# Mutating a minibinder against an NlpC/P60 domain

This site on an NlpC/P60 domain-containing protein from Actinomycetota poses a mixed chemical problem. Tyrosines and aliphatic side chains lie among charged residues and exposed backbone, so a binder must cover nonpolar surface without leaving buried polar groups unpaired. The binder here has 71 residues and meets the site with two helices and the loop between them. All structures and binding effects described are predictions, and none has been measured.

Target sequence: MQQPEVVPPGQRAAHIALRAVGVPYRWGGESPESGFDCSGLVRWAYGRIGIDLPHSSYALYGEGRRVAESRLESGDVLFFEGLGHVGLYLGRGRMVHAPQSGRSVEVVHLGIGSLGYGGQLIGARRFAPT

Starting binder sequence: MTRLERYEALYDDLDRQFREVLRRMKANGVDLARFPRGVPPEDAPNAEAARRLMRELQAVARKIVELRRAA

The two are predicted to dock like this:
């Protein structure tokens, strides 16, 4: 069982993103004060550990290291809906994300037997140093 | 090669092509961060290629999930 003190950088980013649960969704938002959209949450969380990521799902997909579904770790960025949506993997089939206007940053369980949360998982990317 | 392995290889090839197109757009001065999702229109041939490759990637990813569930 992994202890709460984050040694792996990806786990630290995931824990930071969890602190944003309840922050409203805002298109174009990338801070707790402004609210978050999906890639803005990812950018903010990684920014807090010194990793500067683009505020764009397409750019995130293109810049990250590929991760096979069988090798997902906390902090990996999950991509859905033709890159229309992203979230941060928490481990154990869960992710934290900023879902859509009218909702807030939340934790969801990914689908049984696959990592699709109701949308089709496109792939995963890792940004934290290994 | 099994059908699953063939689709996984296709995914890898499409992913490589997609990453190349995005690199080309950035090299051509396109600021991808202008759109939190999707691609800006400025480099129209590459923007269209990126959208097409993503549609193909999504279809292949769907097929991979179907084949894994059938196995």
């Amino acid at each position: 069982m992994q202890q709460p003190e984050v040694v792996p950088p990806g786990q630290r980013a995931a824990h930071i993103a969890l602190r944003a649960v309840g922050v409203p969704y805002r298109w174009g938002g990338e801070s707790p004060e402004s609210g978050f959209d999906c890639s803005g949450l990812v950018r903010w969380a990684y920014g807090r550990i010194g990793i500067d990521l683009p505020h764009s799902s397409y750019a995130l997909y293109g810049e990250g290291r590929r991760v096979a579904e069988s090798r997902l770790e906390s902090g990996d960025v999950l991509f859905f809906e033709g890159l229309g949506h992203v979230g941060l993997y928490l481990g154990r089939g869960r992710m934290v994300h900023a879902p859509q206007s009218g909702r807030s940053v939340e934790v969801v369980h990914l689908g049984i037997g696959s990592l699709g949360y109701g949308g089709q998982l496109i792939g995963a990317r890792r940004f934290a140093p290994t | 090669m099994t059908r699953l392995e063939r689709y996984e290889a296709l995914y890898d090839d499409l992913d490589r092509q997609f990453r190349e197109v995005l690199r080309r757009m950035k090299a051509n001065g396109v600021d991808l961060a202008r759109f939190p999702r999707g691609v800006p229109p400025e480099d129209a041939p590459n923007a269209e290629a990126a959208r097409r490759l993503m549609r193909e990637l999504q279809a292949v990813a769907r097929k991979i999930v179907e084949l894994r569930r059938a196995a």

Each round mutates the parent, the best design so far, and is judged against it. Residues belong to the binder unless identified as the target's.

## The helix faces around target Y61

Round 1 tests R19→G in helix 1, where the arginine hydrogen-bonds to the backbone of target Y61, G62 and G64 while lying near the positive charge of target R125. Predicted binding is far weaker, and the variant has no reliable placement on the target. Losing those hydrogen bonds probably outweighs any relief from repulsion.

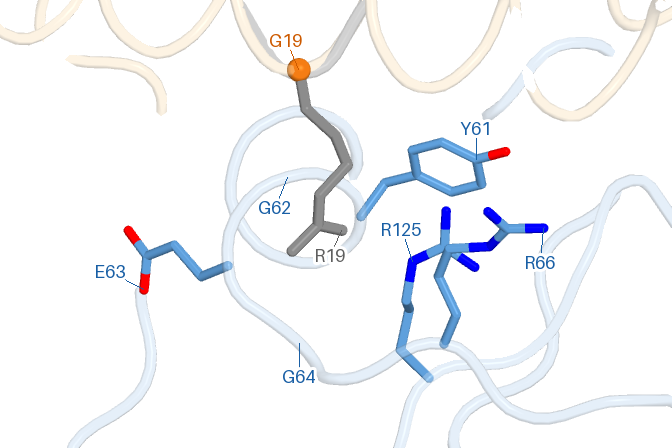
R19→G overlaid on the parent's pose near target Y61, G62, G64 and R125, with the old side chain gray, the new residue orange and target residues blue. Each close-up shows one of several predicted models, with close polar atoms joined by dashes; some don't hold up in repeat predictions, and the text doesn't count them.

In round 2, L57→R replaces a helix 2 leucine that only grazes target Y61. The variant ranks far lower, with its binding mode uncertain. A long cation may be poorly suited to this partly nonpolar surface.

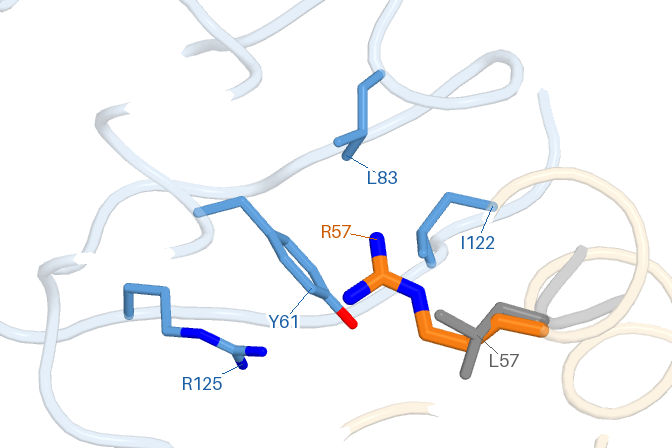
L57→R overlaid on the parent's pose, with target Y61, L83, I122 and R125.

Round 3 combines A50→T, M54→Q and Q58→K in helix 2. A50 brushes target Y58, M54 rests against target Y61, G82, L83 and I122, and Q58 contacts target I122 and hydrogen-bonds to the target G82 backbone. The set is predicted to impair binding severely. No convincing complex emerges, and although lost nonpolar contact is a plausible cause, no single mutation can be blamed.

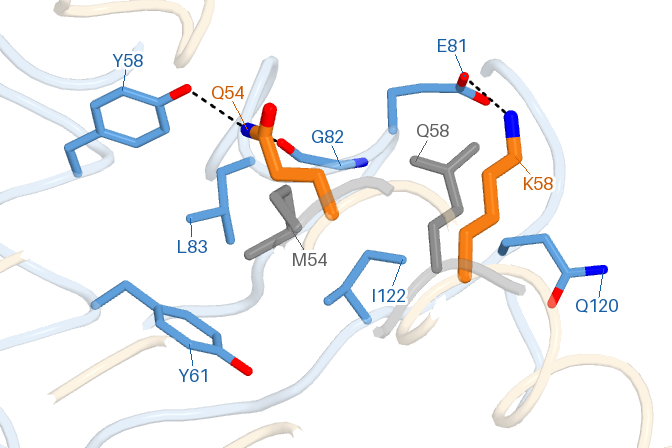
M54→Q and Q58→K near target Y61, G82, L83 and I122.

Round 4 reverses a helix 1 charge with R23→E, at a position without a consistent target partner. The design ranks worse and cannot be placed with confidence. Direct contacts do not explain the decline.

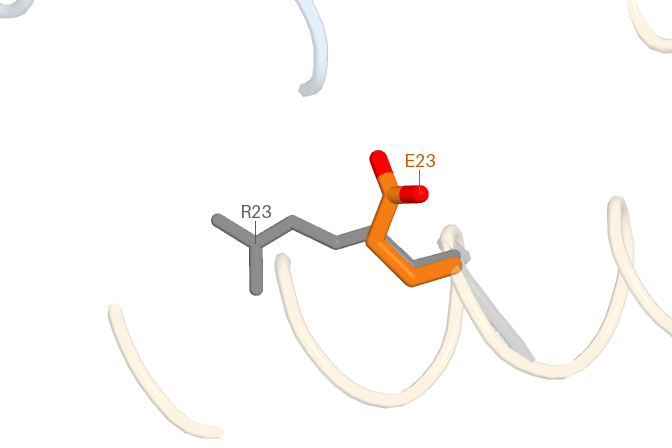
R23→E overlaid on the parent's pose, with no target residue near enough to draw.

## The helices beside target I122 and R125

Round 5 introduces A61→F in helix 2, where alanine lightly touches target Q120, L121 and I122. Predicted binding is much weaker, and the docking becomes uncertain. The ring is probably too large for the available space.

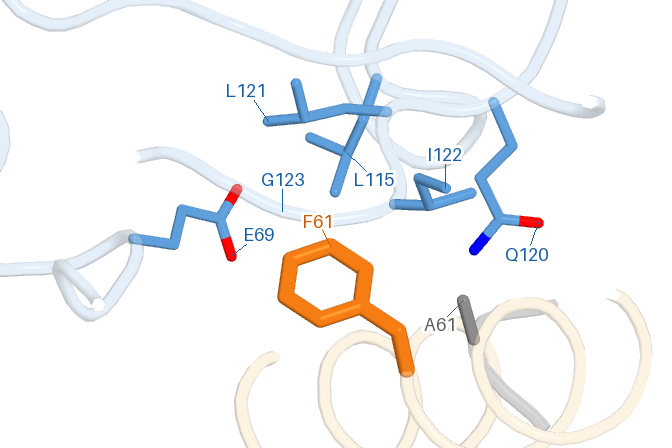
A61→F beside target Q120, L121 and I122.

Round 6 makes D15→P in helix 1. The aspartate forms a hydrogen bond with target Y61 and a salt bridge with target R125. This variant ranks far worse and lacks a dependable bound structure. Proline can make neither side-chain interaction and tends to distort helices, so both effects may contribute.

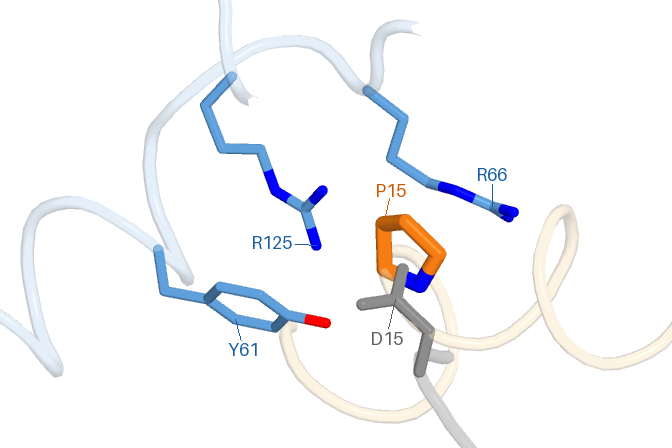
D15→P overlaid on the parent's pose, with target Y61, R66 and R125.

Round 7 joins D15→V, L22→I and M54→H. These replace the partner of target Y61 and R125, a helix 1 leucine against target Y58, and the methionine beside target G82 and L83. Together they are predicted to weaken binding greatly, leaving no well-defined interface. Removing the carboxylate may again be costly, but its effect is not isolated.

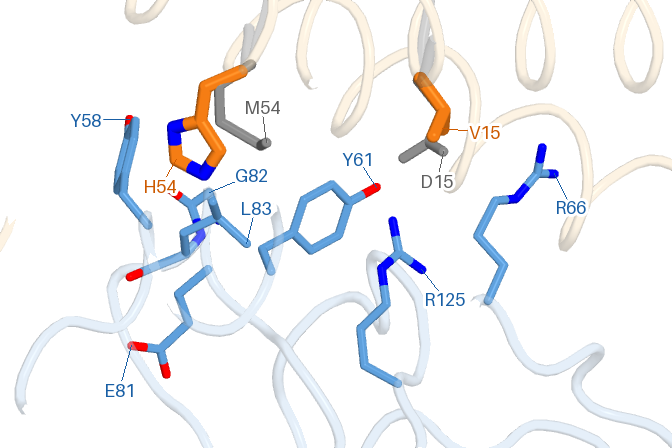
M54→H and D15→V overlaid on the parent's pose, near target Y61, G82, L83 and R125.

Round 8 tests V39→M in the loop with Q58→N and V65→T in helix 2. V39 lies against target Y58, Q58 meets target G82 and I122, and V65 skims target Q120. The combination ranks lower, so the starting design remains the parent. The bound geometry is unresolved, though one possibility is that the shorter asparagine cannot reach the target G82 backbone.

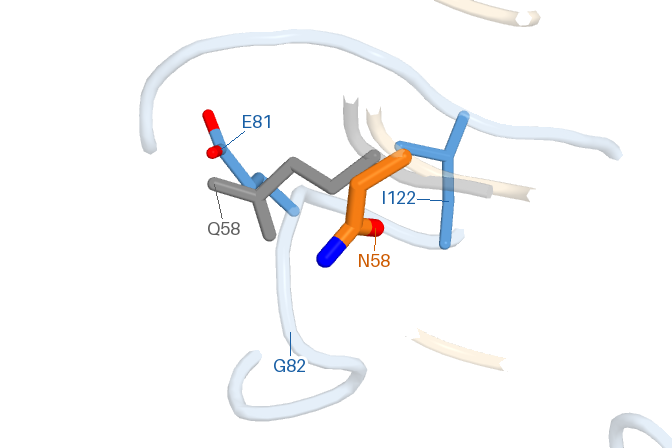
Q58→N with target E81, G82 and I122.

## Helix 1 and the target's charged edge

Round 9 combines Y11→R and R23→E in helix 1 with P45→E in helix 2. Y11 hydrogen-bonds to target Y61 and the target I122 backbone, whereas R23 and P45 have no regular partners. Predicted binding is stronger, and this design becomes the parent.

R11 forms a salt bridge with target E69 and a hydrogen bond to the target L121 backbone. E23 just reaches target G62, and E45 stays unengaged. The binder also shifts: L22 gains contact with target Y61, F35 with target Y58 and L57 with target I122, while P36 releases target W27 and S57. Since R23→E alone ranks worse, the new charge pair at R11 is a likely contributor, although Y11→R is not tested separately.

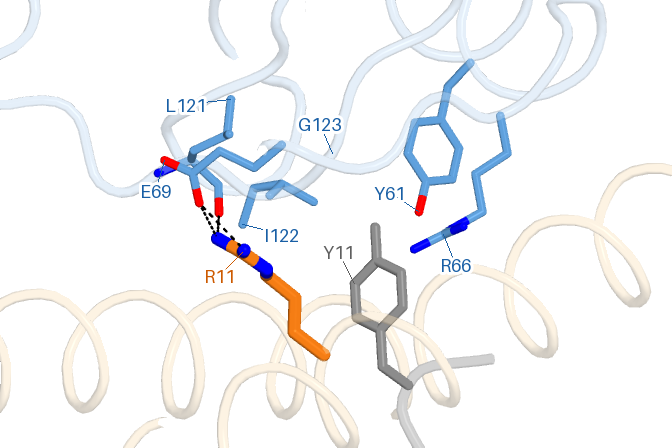
Y11→R with target Y61, E69, L121 and I122.

Round 10 makes R11→I, A33→L and A61→I. In the parent, R11 engages target E69 and L121, loop residue A33 grazes target S56 and A59, and A61 sits against target Q120. The result ranks far worse, with no trustworthy docking. The lost salt bridge and added bulk at either alanine are all possible causes.

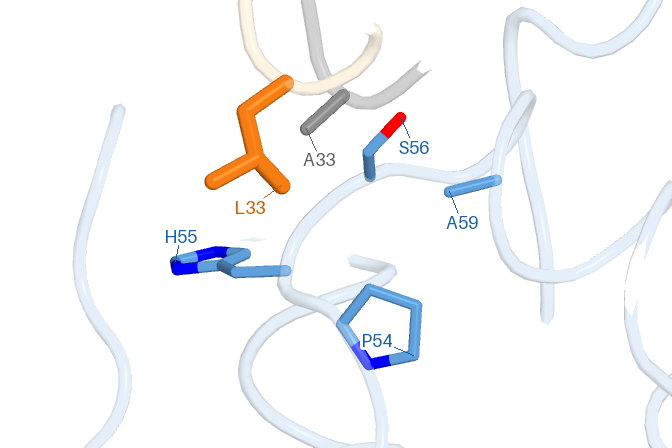
A33→L beside target P54, H55, S56 and A59.

Round 11 tests E20→A, at a helix 1 glutamate with no lasting target contact. The mutation is predicted to improve binding and is carried forward. A20 likewise has no partner, but L22 now meets target G62. The benefit may be indirect, through alanine's preference for helices or a change in local charge.

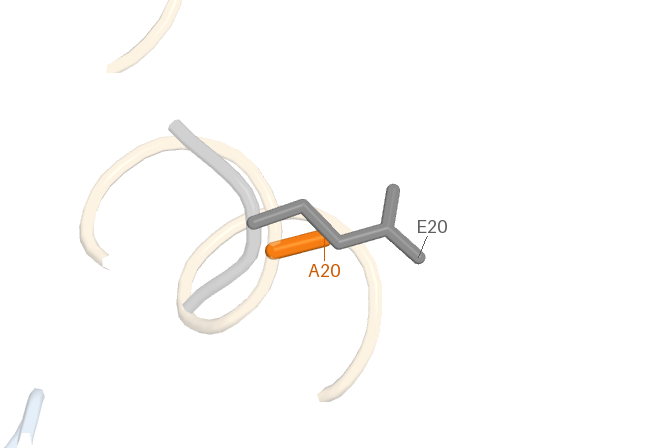
E20→A, with no target residue close enough to show.

Round 12 applies R19→G to the current parent, in which the arginine's only notable neighbor is the like-charged target R125. The variant ranks higher and becomes the parent. G19 lightly touches target Y61 and R125. Elsewhere, L22 gains contact with target Y58, K26 with target E63 and R69 with target I112, while D15 loses a salt bridge to target R66. The contrast with round 1 probably reflects context: with the arginine's hydrogen bonds already gone, removing it may relieve repulsion at little cost.

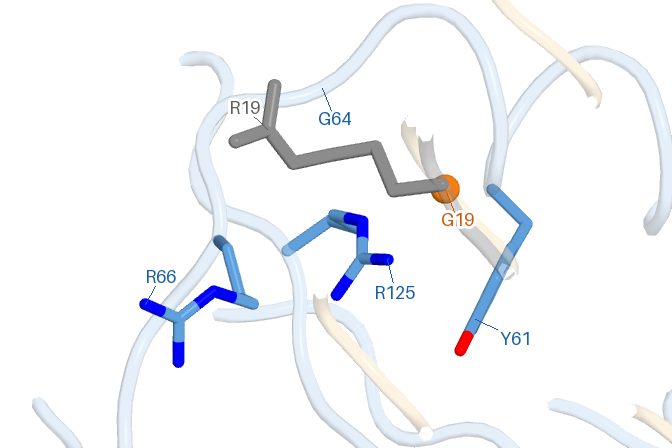
R19→G with target Y61, G64, R66 and R125.

## The loop and helix 2, from target Y58 to Q120

Round 13 makes R37→Q in the loop, where the arginine no longer contacts the target consistently. Predicted binding is essentially unchanged, and the parent is retained. Glutamine is equally unengaged, which likely explains the indifference.

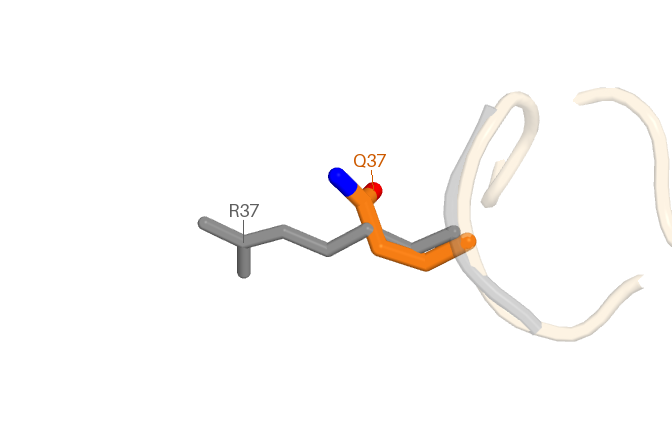
R37→Q, with no target residue within drawing range.

Round 14 combines R37→Q with D43→M and M54→Q. Neither loop residue has a steady partner, and M54 now rests only on target G82. The set is predicted to strengthen binding, and all three mutations are kept.

Q37 and M43 make no persistent contacts, while Q54 lies against target Y58 and G82, hydrogen-bonding to the tyrosine and to the glycine backbone. An amide can both donate and accept hydrogen bonds, making Q54 the likeliest contributor, though its effect is not separated from the others. Its presence in round 3 suggests that any benefit depends on the pose or the accompanying mutations.

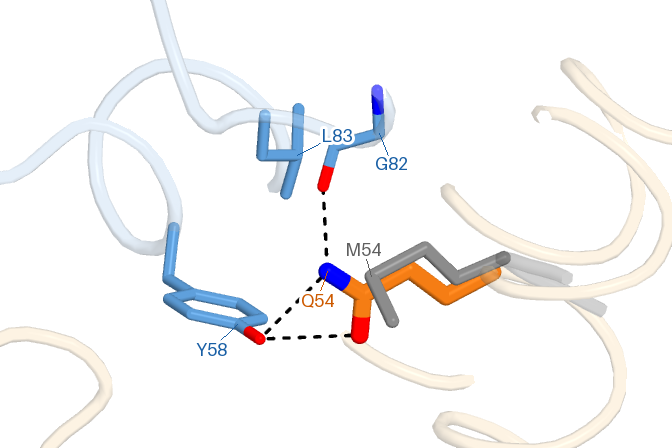
M54→Q with target Y58, G82 and L83.

In round 15, L32→I changes a loop leucine that sits against target A59. Predicted binding is weaker, and the parent stands. I32 contacts target Y58 instead, R11 loses its hydrogen bond to target L121, and L22 leaves target G62. Branching nearer the backbone may reposition the loop enough to disturb helix 1.

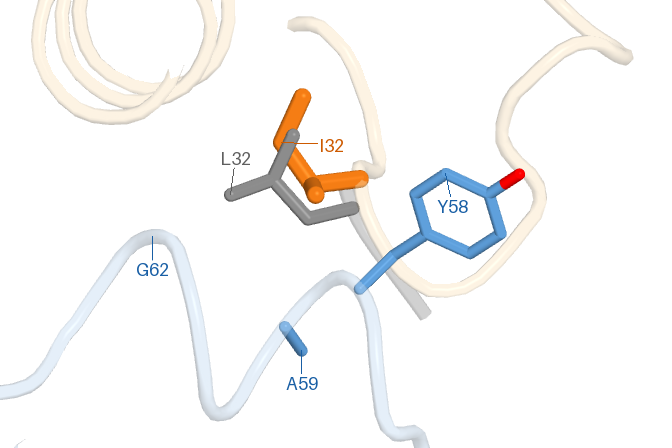
L32→I with target Y58, A59 and G62.

Round 16 tests A61→F in the current parent, where alanine rests against target Q120. The variant ranks far lower and is dropped. F61 contacts target G119, Q120, L121 and I122, but R11 loses its hold on target L121 and I122. E8 also moves away from the like-charged target E69, apparently without enough benefit to compensate. The ring probably wedges this end of the interface open.

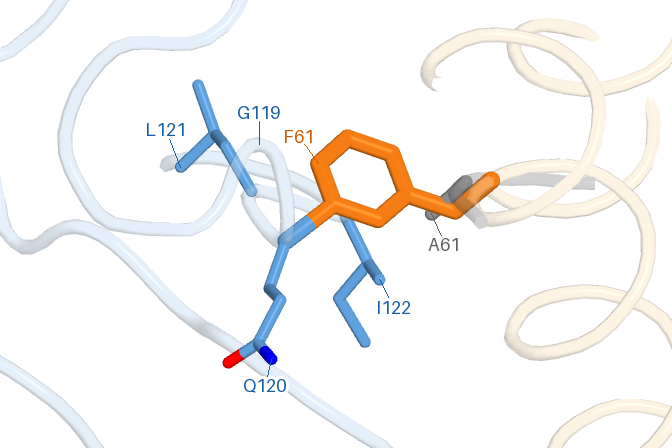
A61→F with target G119, Q120, L121 and I122.

## The whole interface

The best design comes from round 14 and ranks far higher than the start, with a confidently predicted interface. It carries Y11→R, R19→G, E20→A, R23→E, R37→Q, D43→M, P45→E and M54→Q.

Final binder sequence: MTRLERYEALRDDLDRQFGAVLERMKANGVDLARFPQGVPPEMAENAEAARRLQRELQAVARKIVELRRAA

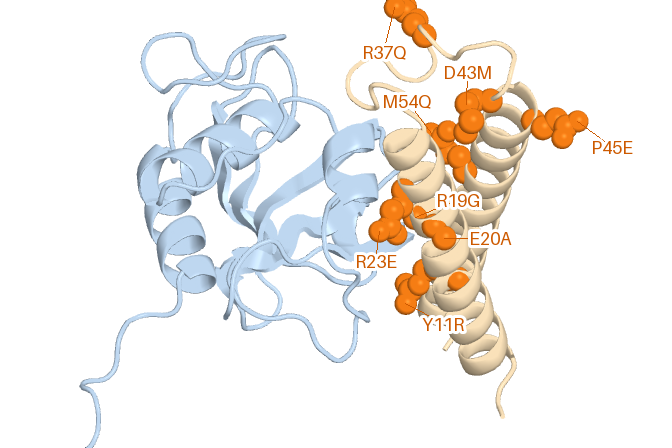
The final complex, with the target pale blue, the binder pale orange and side chains that differ from the start as orange spheres.

The predictions favor a nonpolar center flanked by complementary charges. F18, L22, F35 and L57 cover a patch formed by target Y58, Y61, L83 and I122, and leucine is preferred over isoleucine at position 32, beside target A59. The best design pairs a long cation at position 11 with target E69, a carboxylate at 15 with target Y61 and R125, and an amide at 54 with target Y58 and G82. The evidence for positions 11 and 54 comes only from combined mutations.

Small residues are favored at position 61, at position 20 and, once the arginine's hydrogen bonds to the target are gone, at position 19. The predictions argue against a bulky ring at 61, arginine at 57 and proline at 15.